User: Which surface of the flagellar protein FliJ from Alteromonadaceae does this 73-residue minibinder cover?

Target: MSTRQLEQVAKWEQEKEDKLARDYRLAQQNVQTNQQKLTGLQSYRLDYLRQLQQRANQSLGALSFAQHQAFIDKLDKACQQQSQMLARARAAAEQRKGIWLRQQQKRKAVEMLLEKKRQQKQQLEDKREQALLDEVALQRFIRRTPRSGQH

Starting binder: MPRRVLSPEERERIREALAEFDEVVIRAFEKAPDNDVELMFVLLVLRKGMREALEEGDEEAAERYYRRGLELL

Co-folded model of the target and the binder:
């Protein structure tokens, strides 16, 4: 494979890596969104329980105690479901990270091969240049050497 | 989050208004299927908007959030 062809492969592998890095960043954003949702539900649950405790020392308003208890149960279940959604988002982000890192390793391997090819090409050019310089020196020596055999 | 310091009286009025909104939330959930996280989220967004409007003294915005909560009943 030519150095030019290998450079095209390296560019392609870099583009794949960049796309996967973006997928990972999007998965991380989804984790953050789900964390914010869970935090909001938990904060509301705490505020509601505090207000209900204060109201138990006074009037409970228009709703019965049973209605308040049923709502607490639904709120607890919503928090539980959101916690599960957060766990799923975190697992998905870890999966995307693994895929991205595997592609990074592939890109690095291609870059190492490309560097070896560039070094081989430079060494060959150095050898060709030295052979030309040796030929020039030889021709100068031959022209200075008197003809002996002519003969 | 409030841009100005709220008096204790203003804080109590806001708490009372939010308690009225919480009654709307509870009534909405009496009709909803169990574990309707999406409805809970919509109501919490409206509640946050109402609180922020009240903290800024924007009574008209607060009333609009309350009415939107009532529409979910």
């Amino acid at each position: 494979m030519s150095t030019r062809q290998l450079e095209q492969v390296a560019k392609w592998e870099q583009e794949k890596e960049d796309k996967l890095a973006r997928d990972y960043r999007l998965a991380q954003q989804n984790v953050q969104t789900n964390q914010q949702k869970l935090t909001g539900l938990q904060s509301y649950r705490l505020d509601y329980l505090r207000q209900l405790q204060q109201r138990a020392n006074q009037s409970l308003g228009a709703l019965s105690f049973a209605q308040h208890q049923a709502f607490i149960d639904k709120l607890d279940k919503a928090c539980q479901q959101q916690s599960q959604m957060l766990a799923r988002a975190r697992a998905a982000a870890e999966q995307r990270k693994g895929i991205w890192l595997r592609q990074q390793q592939k890109r690095k391997a291609v870059e190492m091969l490309l560097e070896k090819k560039r070094q081989q090409k430079q060494q060959l050019e150095d050898k060709r240049e030295q052979a030309l310089l040796d030929e020039v020196a030889l021709q100068r020596f031959i022209r200075r050497t008197p003809r002996s055999g002519q003969h | 989050m409030p841009r100005r310091v709220l008096s204790p009286e203003e804080r109590e009025r806001i708490r009372e208004a939010l308690a009225e909104f919480d009654e709307v939330v509870i009534r909405a959930f009496e009709k909803a299927p169990d574990n309707d996280v999406e409805l809970m989220f919509v109501l919490l967004v409206l509640r946050k908007g109402m609180r922020e409007a009240l903290e800024e003294g924007d009574e008209e915005a607060a009333e609009r959030y309350y009415r939107r909560g009532l529409e979910l009943l």

Advisor: It covers a mostly helical face, where target Leu41, Tyr44, Tyr48, Phe71 and Leu75 form a hydrophobic patch bordered by polar residues such as Lys74. All structures and outcomes here are computed rather than measured. Each step makes replacements in the reference, the best binder so far.

User: True or false: Ile26Trp/Val37Gln/Phe41Leu would outperform the start.

Advisor: False, it is predicted to underperform. Binder Ile26 originally nestles against target Tyr48, Leu63 and Phe71, Val37 against target Ala78 and Gln81, and Phe41 against target Lys37. The variant cannot be placed reliably, so crowding by tryptophan is only a guess.

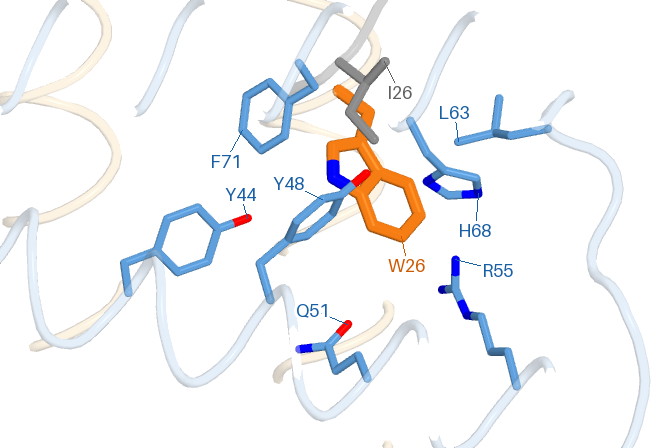
Ile26Trp near target Tyr48, Leu63 and Phe71, with the old side chain gray, the new orange and target residues blue. Each close-up shows one of several predicted models, with close polar atoms joined by dashes; the text goes by what most predictions agree on, which may be fewer bonds.

User: How does Asn35Tyr/Phe41Tyr alter the interaction?

Advisor: The modelled interaction is enhanced, making this the reference. In the binder's loop, Tyr35 trades asparagine's contacts with target Lys77 and Gln81 for Lys74 and Ala78, hydrogen bonding to the Lys74 backbone. Binder Tyr41 stays against target Lys37, and binder Arg27 gains target Leu63. Either replacement could be responsible.

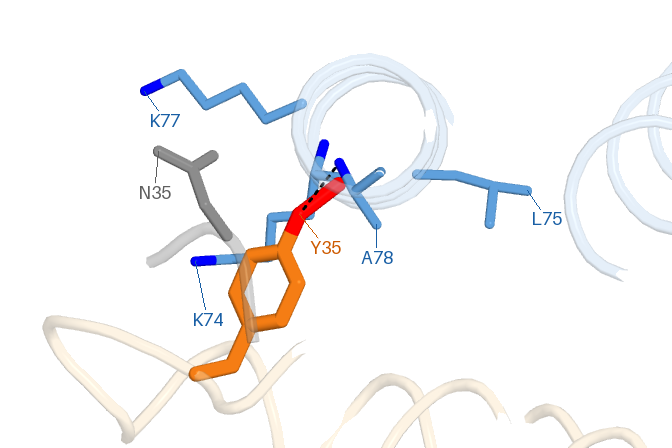
Asn35Tyr near target Lys74 and Ala78, with the old binder laid onto the new pose.

User: What is the expected outcome of Val25Ala?

Advisor: Probably diminished binding. Both side chains touch target Phe71 from the binder's first helix, but alanine offers less surface. Binder Glu38 also loses its salt bridge to target Lys37, though binder Glu23 gains one to target Arg55.

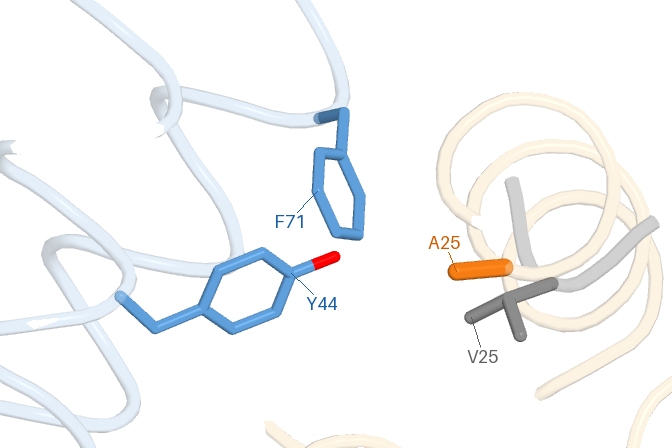
Val25Ala beside target Tyr44 and Phe71.

User: Is Asp22Ser/Arg47Ala likely to be harmful?

Advisor: Yes, it is predicted to be very harmful. Binder Asp22 hydrogen bonds to target Tyr44, while binder Arg47 leans on that tyrosine from the second helix. Shortening both may remove this grip, though no dependable pose emerges.

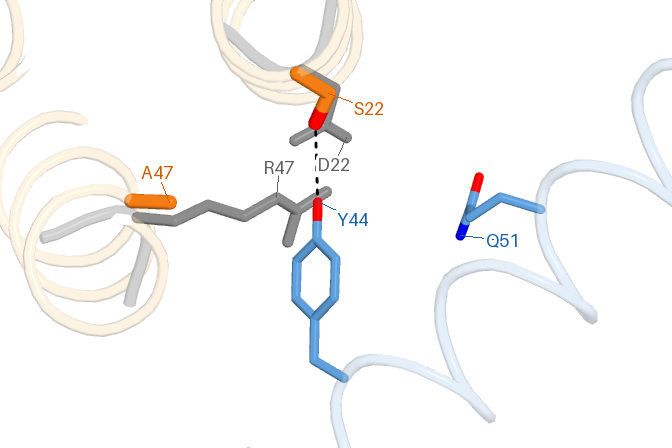
Asp22Ser/Arg47Ala near target Tyr44 and Gln51.

User: Does Phe29Ala reduce the binder's hold?

Advisor: Yes, the computed hold is reduced. The ring, on the first helix, lies against target Lys74, whereas alanine offers only a backbone hydrogen bond to it. The lost packing plausibly matters in this reference.

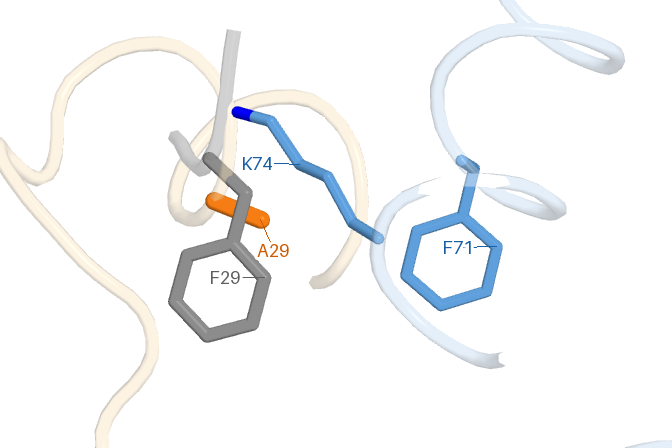
Phe29Ala beside target Phe71 and Lys74.

User: Is Ala32Tyr likely to hurt the interaction?

Advisor: No, the predicted interaction stays about the same. Neither residue at this loop position makes steady contact with the target, and a tie leaves the reference in place.

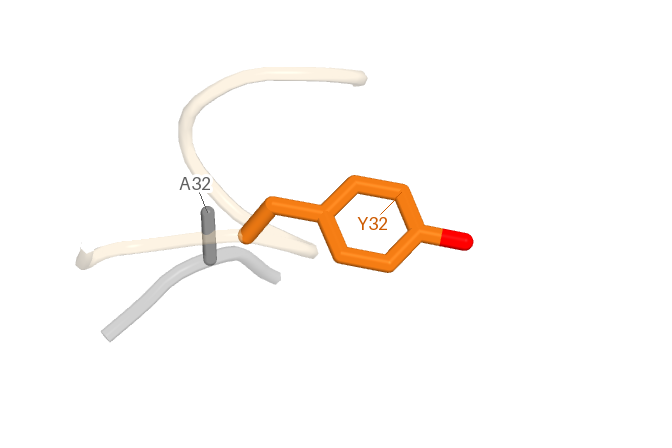
Ala32Tyr, with no target residue close enough to draw.

User: True or false: Val25Ala/Tyr35Asn/Leu44Ala would outperform the reference.

Advisor: True, it is predicted to, and it becomes the reference. Yet binder Ala25 now only grazes target Phe71, Asn35 gives up tyrosine's contacts, and Ala44, in the second helix, keeps target Tyr44 but loses Leu41. Meanwhile binder Arg15 gains target Gln51, Asp22 gains target Tyr48, and Asp34 forms a salt bridge with target Lys74. Smaller side chains may let the binder settle better, but none earns individual credit.

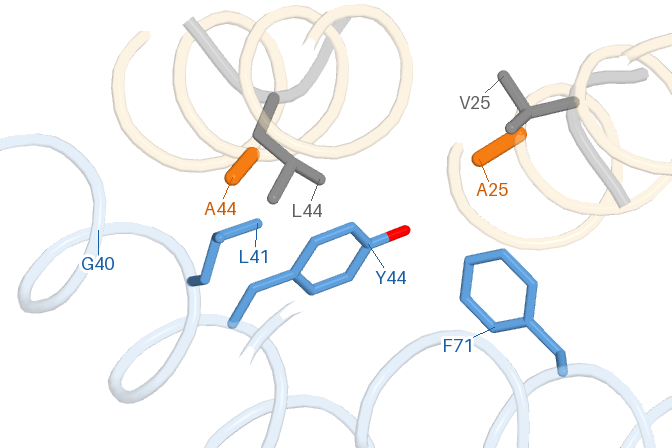
Leu44Ala and Val25Ala near target Leu41, Tyr44 and Phe71.

User: How does Asp22Ile/Phe29Ala/Met40Ala alter the interaction?

Advisor: The modelled interaction is greatly diminished, with no trustworthy pose. In the reference, binder Asp22 bonds to target Tyr44, Phe29 covers target Phe71 and Lys74, and Met40 reaches from the second helix across target Leu41, Phe71, Lys74, Leu75 and Ala78. Losing polar and hydrophobic anchors together may be too much.

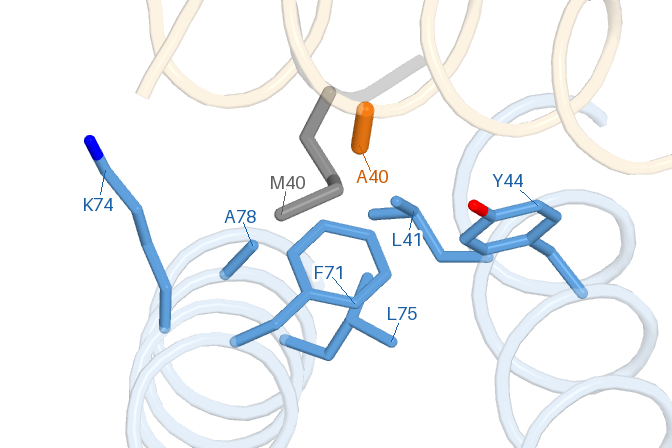
Met40Ala near target Leu41, Phe71 and Leu75.

User: What is expected of Asp34Ala/Tyr41Lys?

Advisor: Probably diminished binding. Binder Lys41 leaves target Lys37, tyrosine's partner, and hydrogen bonds to target Gln81 and Gln82. Salt bridges from binder Asp34 to target Lys74 and binder Glu38 to target Lys37 disappear, perhaps outweighing those gains.

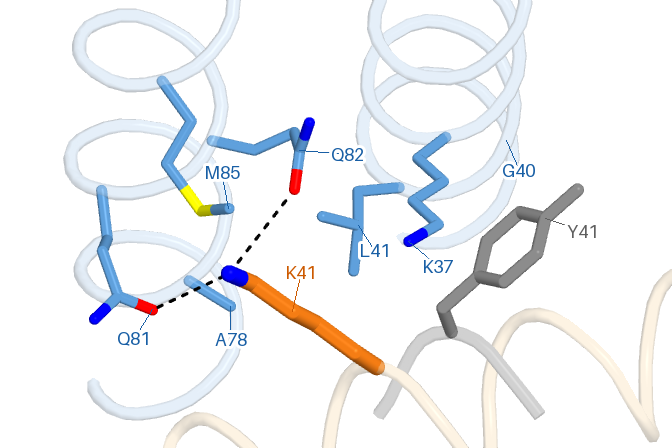
Tyr41Lys near target Lys37, Gln81 and Gln82.

User: Is Phe29Ala likely to harm the current reference?

Advisor: No, it is predicted to be beneficial, and is carried forward. The ring touches target Phe71 and Lys74; alanine keeps Phe71 and makes a backbone hydrogen bond to Lys74, while binder Ala25 settles against target Phe71. Since this replacement hurts the earlier reference, its effect apparently depends on binder positions 25, 35 or 44.

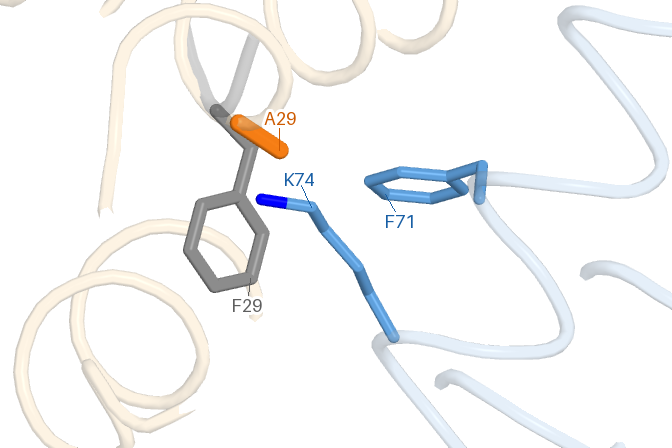
Phe29Ala near target Phe71 and Lys74.

User: Does Phe21Ile/Ala25Leu reduce the hold?

Advisor: No, the computed hold is essentially unaffected. Binder position 21 loses a glancing touch on target Tyr44, while position 25 switches from target Phe71 to Tyr44. Binder Leu43 picks up target Phe71, so packing seems merely redistributed.

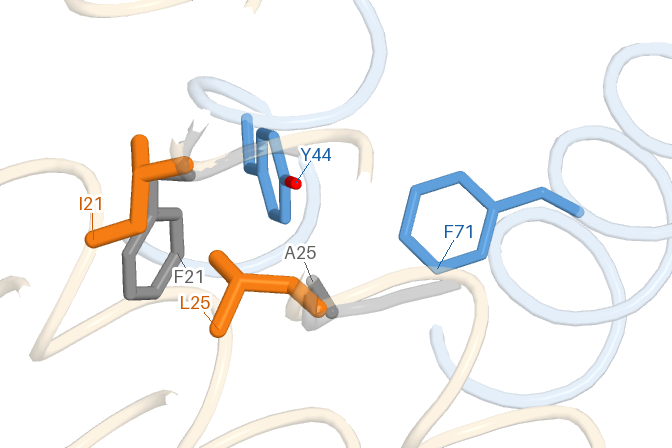
Ala25Leu and Phe21Ile beside target Tyr44 and Phe71.

User: Is Arg15Gln/Tyr41Trp/Arg51His likely to hurt?

Advisor: No, predicted binding stays about level. Binder Gln15 keeps the backbone hydrogen bond with target Gln51, and Trp41 still offers target Lys37 a ring. Binder His51 loses arginine's salt bridge to target Asp47, without evident net cost.

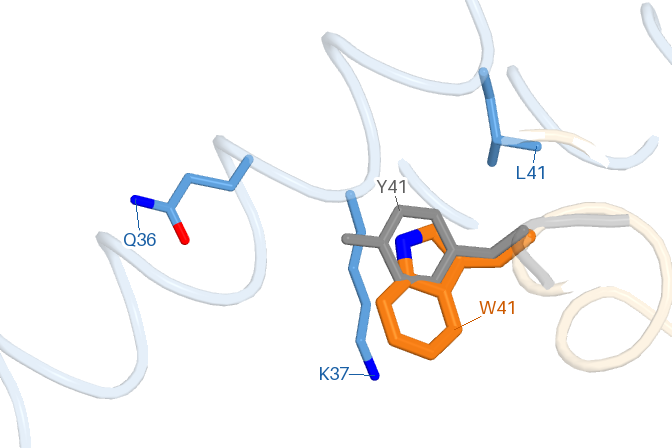
Tyr41Trp near target Gln36, Lys37 and Leu41.

User: True or false: Asp22Lys would outperform the reference.

Advisor: False, the two are predicted to tie. Lysine loses the hydrogen bond to target Tyr44 but keeps Tyr48 and reaches His68, so its longer chain may compensate.

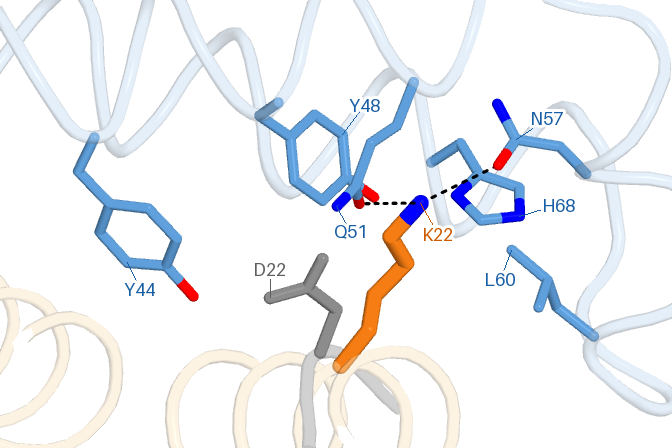
Asp22Lys near target Tyr44, Tyr48 and His68.

User: How does Arg47Trp alter the interaction?

Advisor: It leaves the modelled interaction about unaltered. Arginine lies on target Tyr44, forms a salt bridge with Asp47 and hydrogen bonds to Gln51. Tryptophan simply covers target Tyr44 and Asp47, its broad ring perhaps offsetting the lost polar bonds.

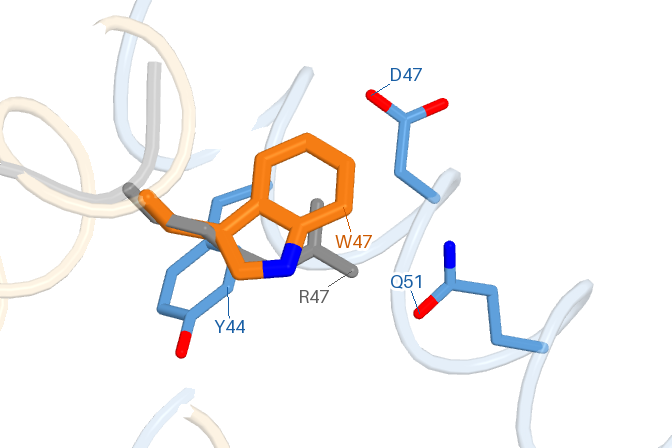
Arg47Trp beside target Tyr44, Asp47 and Gln51.

User: What is the expected outcome of Glu23Ala/Ile26Val/Met40Leu?

Advisor: Probably unchanged binding. Binder Ala23 retains target Leu63. Binder Val26 loses target Tyr48 and Leu40 loses target Leu75, but both remain hydrophobic partners for target Phe71, which may suffice.

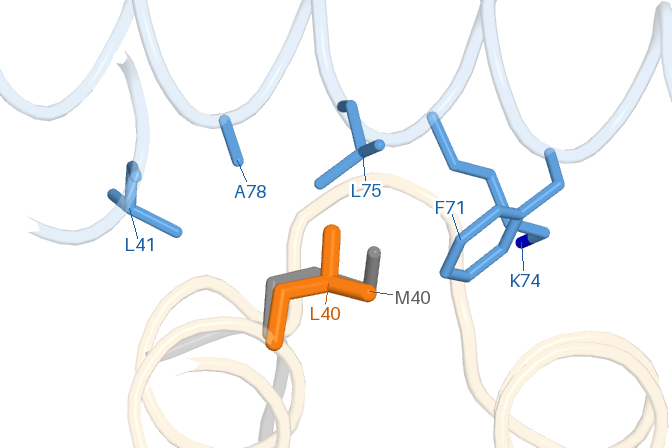
Met40Leu near target Phe71, Leu75 and Ala78.

User: Is Glu30Asp/Arg47Lys likely to be harmful?

Advisor: No, it is predicted to be neutral. The shorter binder Asp30 loses a hydrogen bond to target Gln67. Binder Lys47 drops the bonds to target Asp47 and Gln51 but stays on Tyr44, suggesting those polar links are dispensable here.

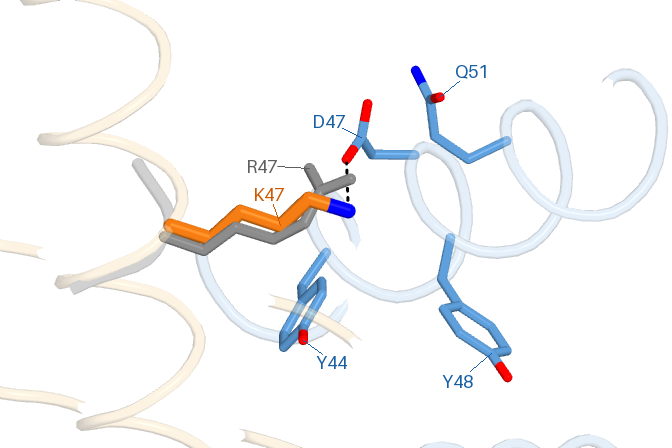
Arg47Lys near target Tyr44, Asp47 and Gln51.

User: Does Ile26Lys/Tyr41Arg/Arg47Met reduce the hold?

Advisor: Yes, the computed hold is reduced, and the pose shifts. Binder Lys26 keeps target Leu63 but loses Tyr48 and Phe71. Binder Arg41 brings like charge near target Lys37, and Met47 touches target Tyr44 and Phe71 without arginine's polar bonds. Either new charge could be poorly placed.

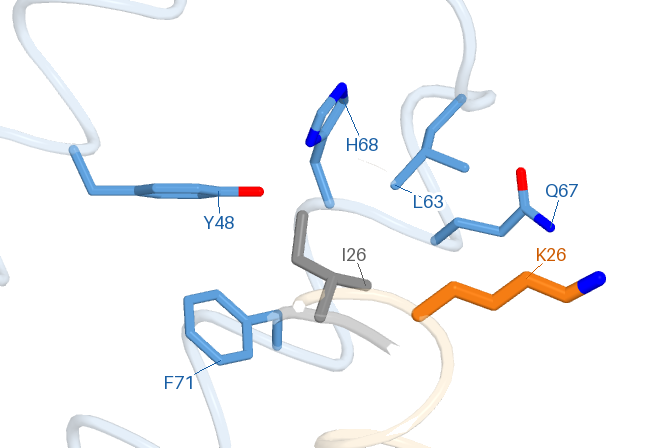
Ile26Lys near target Tyr48, Leu63 and Phe71.

User: Which design ranks best overall, and what does this target want?

Advisor: The best carries Val25Ala/Phe29Ala/Phe41Tyr/Leu44Ala and is predicted to bind far better than the start, with a confidently modelled interface.

Final binder: MPRRVLSPEERERIREALAEFDEVAIRAAEKAPDNDVELMYVLAVLRKGMREALEEGDEEAAERYYRRGLELL

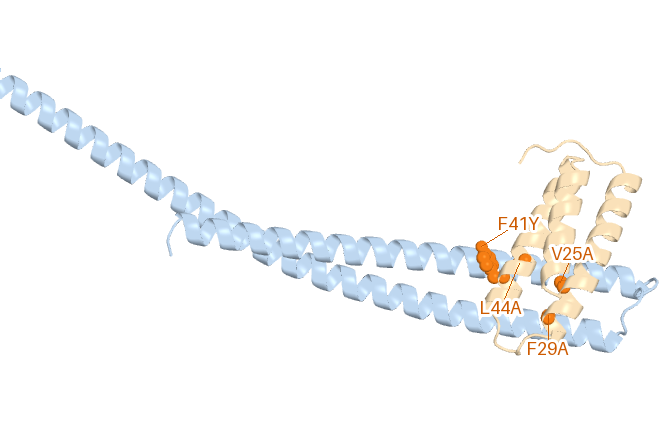
The whole final complex, target pale blue and binder pale orange, with side chains that differ from the start as orange spheres.

The predictions favor hydrophobic side chains at binder positions 26 and 40 around target Phe71, an aromatic ring at binder 41 against target Lys37, and acids at binder 34 and 38 facing target Lys74 and Lys37. They favor alanines at binder 25, 29 and 44 together, although trimming 25 or 29 alone in a bulkier interface hurts.

Binder positions 22 and 47 flank target Tyr44, and each accepts another long side chain that maintains packing. The changes to avoid, all inferred from combined replacements, are trimming 22 and 47 together, stripping Met40 to alanine, putting tryptophan or lysine at 26, and placing positive charge at 41.